# Substitutions in a minibinder against a branched-chain amino acid transport ATP-binding protein

The starting design is a helical, 90-residue minibinder with no reliably modeled position on its target, the ATP-binding protein of a branched-chain amino acid transport system. All structures and binding effects here are computed, and none has been tested experimentally.

Target: MSAAGTLDERYQKQRTLLRVDGLTAGYGAAPVLHDVRLRVRAGEIVAVLGANGAGKTTLLRTLSGLVRADRGSVVFDGEDLAGVRVEQMVRRGIAHVPEGRGVVTELTVEENLRLGGLWRRDRADAARALDEVYGLFPALAQRRASAGHQLSGGERQMLALGRALIGRPRLLLLDEPSLGLAPKVTAQIMALLRDLRDRTGLAVLLVEQNVRSALSIADEGIVLSLGRVATRNRATELRDDADLRHAYLGF

Starting binder: MDLSSLVNRLQRIFNSYPDVAYDFLDLLKYILLAARYGQYSKEEIDESLEVLEELSREAIERYSQDEDYDPSIESEFEDILSELKKVRDE

In silico complex, binder last:
């Protein structure tokens, strides 16, 4: 066997890209997150599952710097993110796609994508980043002049994802990308995330209520309940073990 | 895309959006980063600040009516706008 035959082993040995230890966040005397611990390795898809109100969105907002942590640490690529402002996360390689597909509906597809790269000084590099995203999303390339309001929900989700990818992130924080989408569109988005991970080494922290779809592409699953990590397992274990599914996922 | 054109478009559509306070905060981070990287003149930033502050206040007020309101968002808007003012004043 050649050294190339160990490529999967080197990939699986990728160091921890994101480490969250003891994270507590919220406001006043009533935190939403309580002592949350998790990790994401480079090239890993980690699903965060749980009911509405479990703290999933707050987790992503805290990791992206939109909500301040009360306690705990967030270490990204070996650097503590304490004091890092939200706009600096993009430069460090963290992209956040909030719930709601926050595309600007009066802007065209191309104008929306360019928002993700507004900060780039090198115009040739900005153009290359846009071309790369069009290569990942040919449907967006065909609709580049269409306004955001002319897009279907699935197309808006792809546009929001494409805008985040302009910055060439190493970690993508993705908040319920399947919400309100038909099963075929959901499957398309999940397959795209897997392909991005496989082709680029993108790491993904995926918040989802759609348990089956998230676990179909995730390497690990974390169940969040009432702001706490209730369990953490390999995604295959959560998917295939009926006792774990019943205990933590309710089906 | 120049800043005034972006801000005018945001202002026109703001009231037709669902509650998007965190989406707007997310977009403000791109604007601030672009400003820090010299993509906008100080005049462009100055001309846009009043509208961005108004939209931020409206976004916070609409979100404050939500059962899940998180008041820490107010300080995040204030922090981003304060940093944008610093870029203008440099």
């Amino acid at each position: 066997m050649s050294a190339a035959g160990t490529l999967d082993e080197r990939y699986q040995k990728q160091r921890t890209l994101l480490r969250v230890d003891g994270l507590t966040a919220g406001y006043g005397a009533a935190p939403v997150l309580h002592d949350v611990r998790l990790r994401v390795r480079a090239g890993e898809i980690v699903a965060v599952l749980g009911a509405n109100g479990a703290g999933k969105t707050t987790l992503l907002r805290t990791l992206s710097g939109l909500v301040r942590a009360d306690r705990g640490s967030v270490v990204f690529d070996g650097e503590d993110l304490a004091g890092v402002r939200v706009e600096q996360m993009v430069r460090r390689g963290i992209a956040h796609v909030p719930e709601g597909r926050g595309v600007v509906t009066e802007l065209t597809v191309e104008e929306n994508l360019r928002l993700g790269g507004l900060w780039r000084r090198d115009r040739a590099d900005a153009a290359r980043a846009l071309d790369e995203v069009y290569g990942l999303f040919p449907a967006l390339a065909q609709r580049r002049a269409s306004a955001g309001h002319q897009l279907s929900g699935g197309e808006r989700q792809m546009l929001a994802l494409g805008r985040a990818l302009i910055g060439r992130p190493r970690l993508l924080l993705l908040d319920e990308p399947s919400l309100g989408l038909a099963p075929k569109v959901t499957a398309q988005i999940m397959a795209l995330l897997r392909d991005l991970r496989d082709r680029t080494g993108l790491a993904v922290l995926l918040v989802e209520q759609n348990v089956r779809s998230a676990l179909s592409i995730a390497d690990e699953g974390i169940v969040l309940s009432l702001g706490r990590v209730a369990t953490r397992n390999r995604a295959t274990e959560l998917r295939d073990d009926a006792d774990l599914r019943h205990a933590y996922l309710g089906f | 895309m120049d800043l005034s054109s972006l801000v005018n478009r945001l202002q026109r559509i703001f009231n037709s959006y669902p509650d998007v306070a965190y989406d707007f905060l997310d977009l403000l981070k791109y604007i601030l980063l672009a400003a820090r990287y010299g993509q906008y003149s100080k005049e462009e930033i100055d001309e846009s600040l009043e509208v961005l502050e108004e939209l931020s206040r409206e976004a916070i007020e609409r979100y404050s009516q939500d059962e899940d309101y998180d008041p820490s968002i107010e300080s995040e808007f204030e922090d981003i706008l304060s940093e944008l003012k610093k870029v203008r004043d440099e």

Each variant is built on the incumbent, the best design so far, and compared with it. Substitutions are always in the binder.

## Q39P/S72E

Q39 sits in a loop and S72 in helix 4, neither with assignable contacts. The binder with Q39P/S72E is a stronger predicted hit than the start and becomes the incumbent. P39 packs against target R121 and R123, and E72 against target Y27. Proline may stiffen the loop, but either substitution could be responsible.

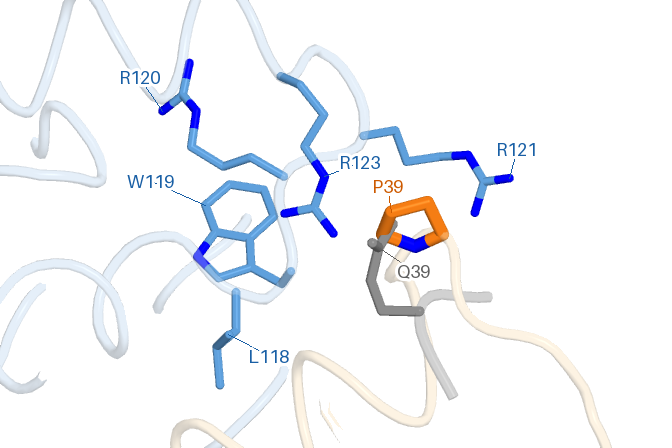
Q39P near target L118, W119, R120, R121 and R123, with the old side chain gray, the new one orange and target residues blue. Dashes in these pictures mark polar contacts in a single prediction; a bond that most other predictions lack is treated as absent in the text.

## I13L/A34L

I13 in helix 1 touches target E106, and A34 in helix 2 touches target L118 and W119. With both replaced, the binder is expected to grip far more loosely than the incumbent. It no longer docks convincingly. Leucine may overfill alanine's space, though I13L could also contribute.

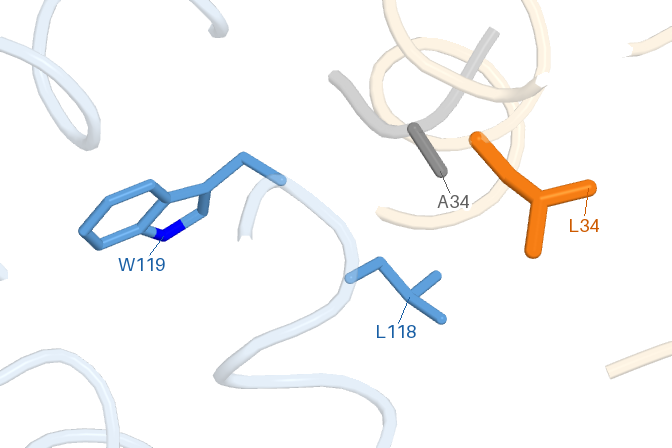
A34L beside target L118 and W119.

## E76I

E76 in helix 4 rests against target L66. The binder bearing E76I is predicted to stick far worse than the incumbent. Its placement becomes uncertain, although isoleucine looks like a natural partner for leucine. Perhaps the acidic group suits this arginine-rich surface better.

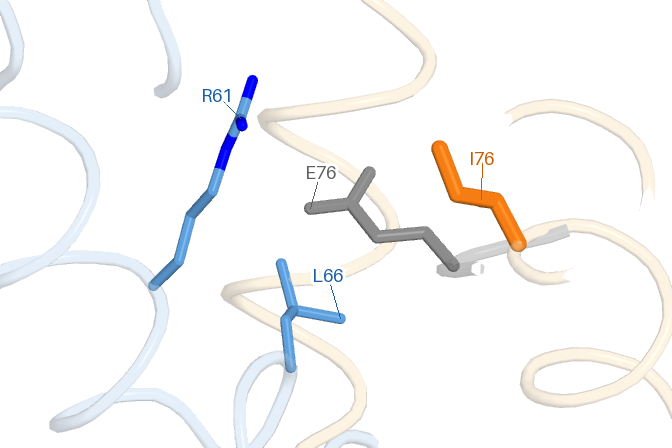
E76I overlaid on the earlier design's pose, with target R61 and L66.

## K86R

K86 in helix 4 has no consistent target contact. After K86R, the modeled interface is about as stable as before, so the incumbent stays. R86 packs against target R85, and binder E76 reaches target R61. Repulsion between R86 and R85 may cancel the added packing.

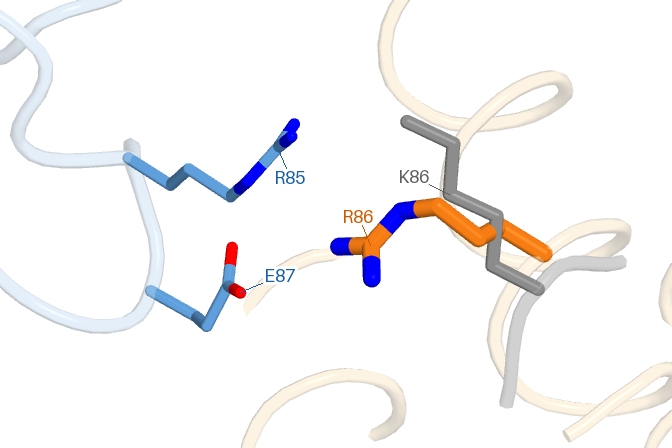
K86R near target R85 and E87.

## R9Q

R9 in helix 1 hydrogen-bonds to the backbone of target E106 and forms a salt bridge with target E111. R9Q gives a predicted hit comparable to the incumbent and is not kept. Q9 packs on target L107 instead, suggesting that arginine's polar contacts are replaceable.

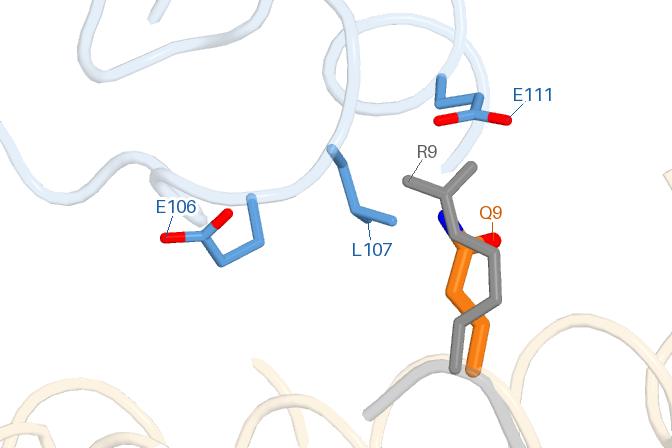
R9Q with target E106, L107 and E111.

## G38Q

G38, in the loop after helix 2, makes a backbone hydrogen bond to target R121. Once G38Q is made, the computed grip is far looser than the incumbent's. No dependable binding position remains. The turn probably needs glycine's small size or its unusual backbone angles.

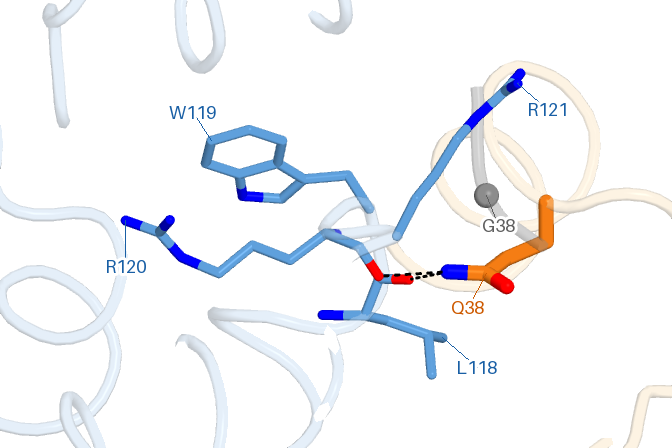
G38Q near target L118, W119, R120 and R121.

## Y30N

Y30 in helix 2 packs against target L115, G116 and R163. The Y30N binder is predicted to stick about as well as the incumbent, which stays. N30 only grazes target L115, G116 and L118, so the ring seems dispensable in this background.

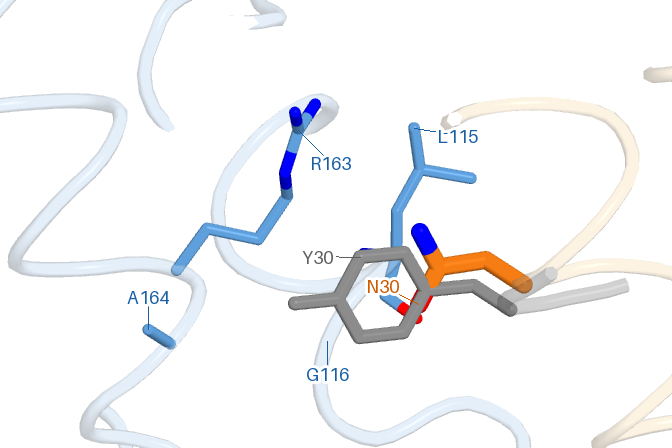
Y30N with target L115, G116, R163 and A164.

## L33I

L33 in helix 2 contacts target E87, V90, R91 and W119. The modeled interface after L33I is more stable, making this the new incumbent. I33 keeps those partners except R91. Binder Y30 gains a hydrogen bond to target R163, while binder L6 and Y40 lose their contacts with target L115 and L118, respectively. The shorter side chain may let the helix seat differently.

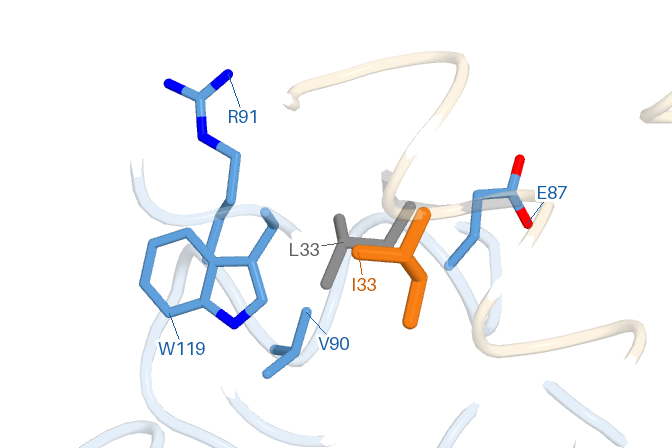
L33I among target E87, V90, R91 and W119.

## M1Y/I73L

M1, at the N-terminus, packs on target R114 and L118, while I73 in helix 4 brushes target R61. The binder with M1Y/I73L is a weaker predicted hit than the incumbent. Y1 adds target E111, L73 has no persistent partner, and binder L6, R9 and Y40 regain contacts. These mostly added contacts do not explain the decline, and neither substitution is isolated.

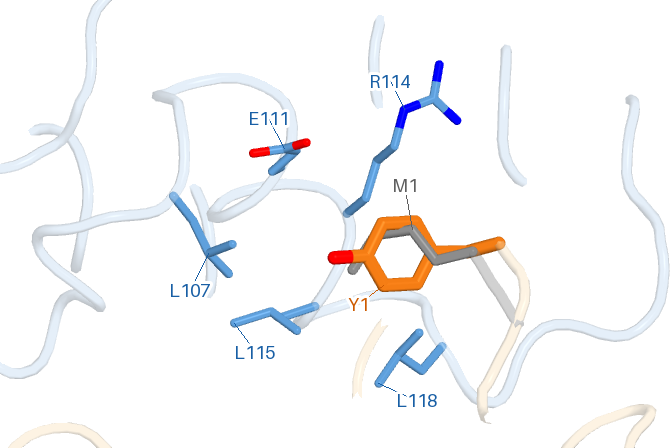
M1Y with target L107, E111, R114, L115 and L118.

## V20R

V20, in the loop before helix 2, has no regular contact with the target. With V20R, the binder is expected to grip more tightly, and it takes over as incumbent. R20 hydrogen-bonds to target T105 and forms a salt bridge with target E106. Its length and positive charge likely let it use polar partners that valine cannot.

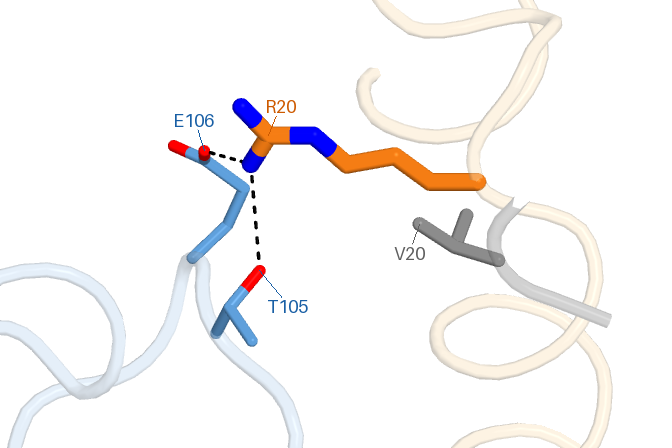
V20R beside target T105 and E106.

## I33P

In the current incumbent, I33 touches target E87 and W119. The binder bearing I33P is predicted to stick better, so proline is carried forward. P33 also contacts target V90, and binder L6, R9 and I13 gain packing on target L115, E111 and L107, respectively. Binder E72 loses a salt bridge to target R61, and binder E83 leaves target E87.

Proline usually disrupts helices, but here its compact ring or a local bend may improve the fit.

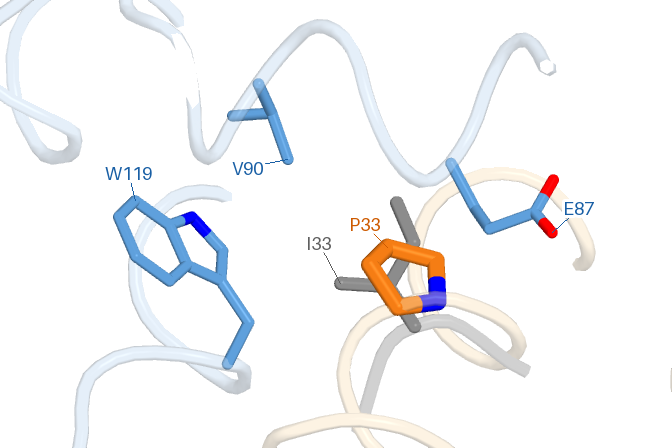
I33P with target E87, V90 and W119.

## Y22D

Y22 in helix 2 lies against target R101. After Y22D, the computed interface is less stable than the incumbent's. D22 hardly reaches R101, and binder R9, I13 and Y17 lose packing around target E106, L107 and E111. An opposite charge apparently cannot replace tyrosine's fit against the arginine.

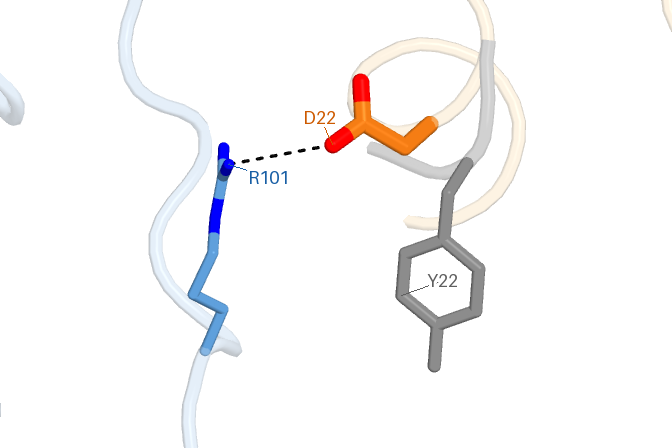
Y22D beside target R101.

## Y22W/Y30D

Y22 packs on target R101, while Y30 touches target L115 and hydrogen-bonds to target R163. The binder with Y22W/Y30D is a far weaker predicted hit than the incumbent. W22 finds no lasting contact, and D30 forms a salt bridge with R163 but leaves L115. Binder D26, K29 and R36 gain packing as R9 and I13 lose some. Tryptophan may fit poorly, or burying aspartate may be costly; this variant cannot separate the two.

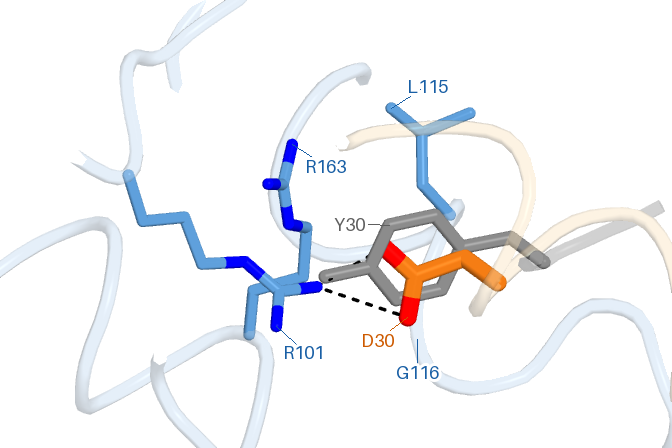
Y30D with target R101, L115, G116 and R163.

## Y37R

Y37 in helix 2 packs on target E87, Q88 and R91, and its backbone hydrogen-bonds to target R121. Once Y37R is made, the expected grip is far looser than the incumbent's. Of those partners, R37 keeps only R91. Losing the broad ring and placing a positive charge near target arginines probably both hurt.

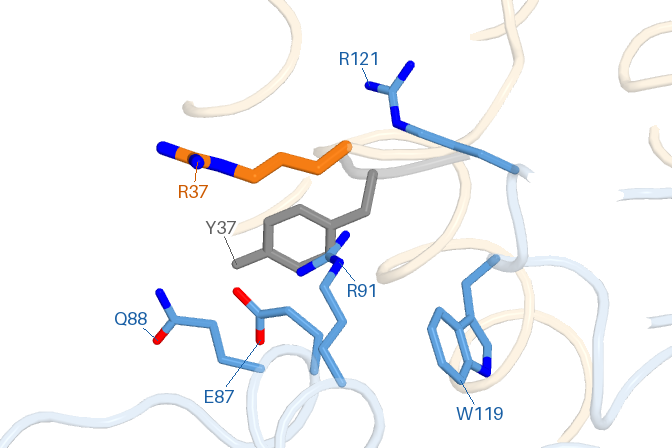
Y37R among target E87, Q88, R91, W119 and R121.

## A34T

A34 now packs against target L118. The A34T binder is predicted to stick far worse than the incumbent. T34 still touches L118, but binder Y40 loses its hydrogen bond to that residue's backbone, and binder I13 leaves target L107. The site appears too tight for a larger side chain, consistent with the earlier variant containing A34L.

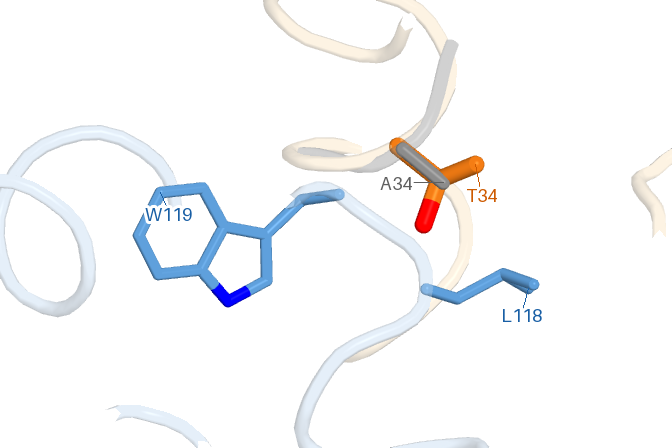
A34T beside target L118 and W119.

## Y22D/A34G

Y22 contacts target R101, and A34 contacts target L118. The modeled interface after Y22D/A34G is less stable than the incumbent's. D22 has no sustained contact, and G34 only skims target L118 and W119. Y22D alone gives a broadly similar decline, so glycine shows no rescue and no clear cost of its own.

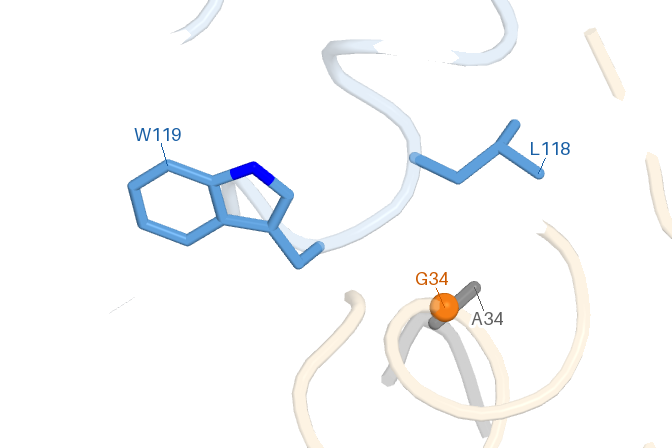
A34G beside target L118 and W119.

## What the target wants

The best design carries Q39P/S72E, V20R and L33P, the last reached through isoleucine. It has a confidently modeled interface and is predicted to bind far better than the start.

Final binder: MDLSSLVNRLQRIFNSYPDRAYDFLDLLKYILPAARYGPYSKEEIDESLEVLEELSREAIERYSQDEDYDPEIESEFEDILSELKKVRDE

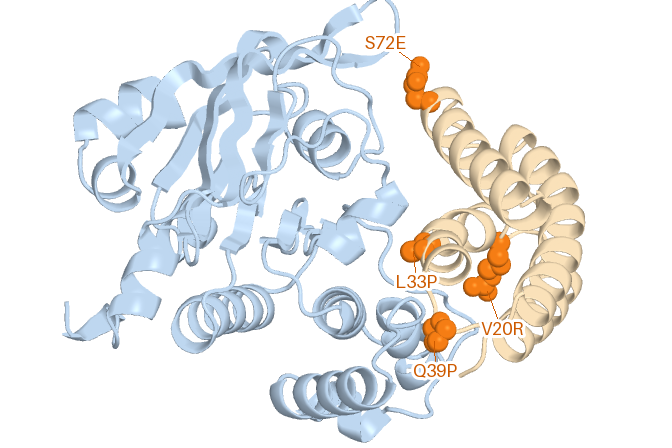
The final complex, with the target pale blue, the binder pale orange and side chains that differ from the start as orange spheres.

The predictions favor a close fit between the end of binder helix 2 and the target surface around V90, L118, W119 and R121. On the binder, that means compact proline at 33, small alanine at 34, aromatic tyrosine at 37 and glycine at 38. P39 and E72 are supported only as a pair.

Elsewhere, they favor binder R20 reaching target T105 and E106, Y22 against target R101, and E76 beside target L66. Binder positions 9, 30 and 86 look more tolerant, each on the evidence of one early substitution.

The models argue against added bulk at binder positions 34 and 38, isoleucine at 76, and trading Y22 or Y37 for a charged residue on the strength of a nearby opposite charge.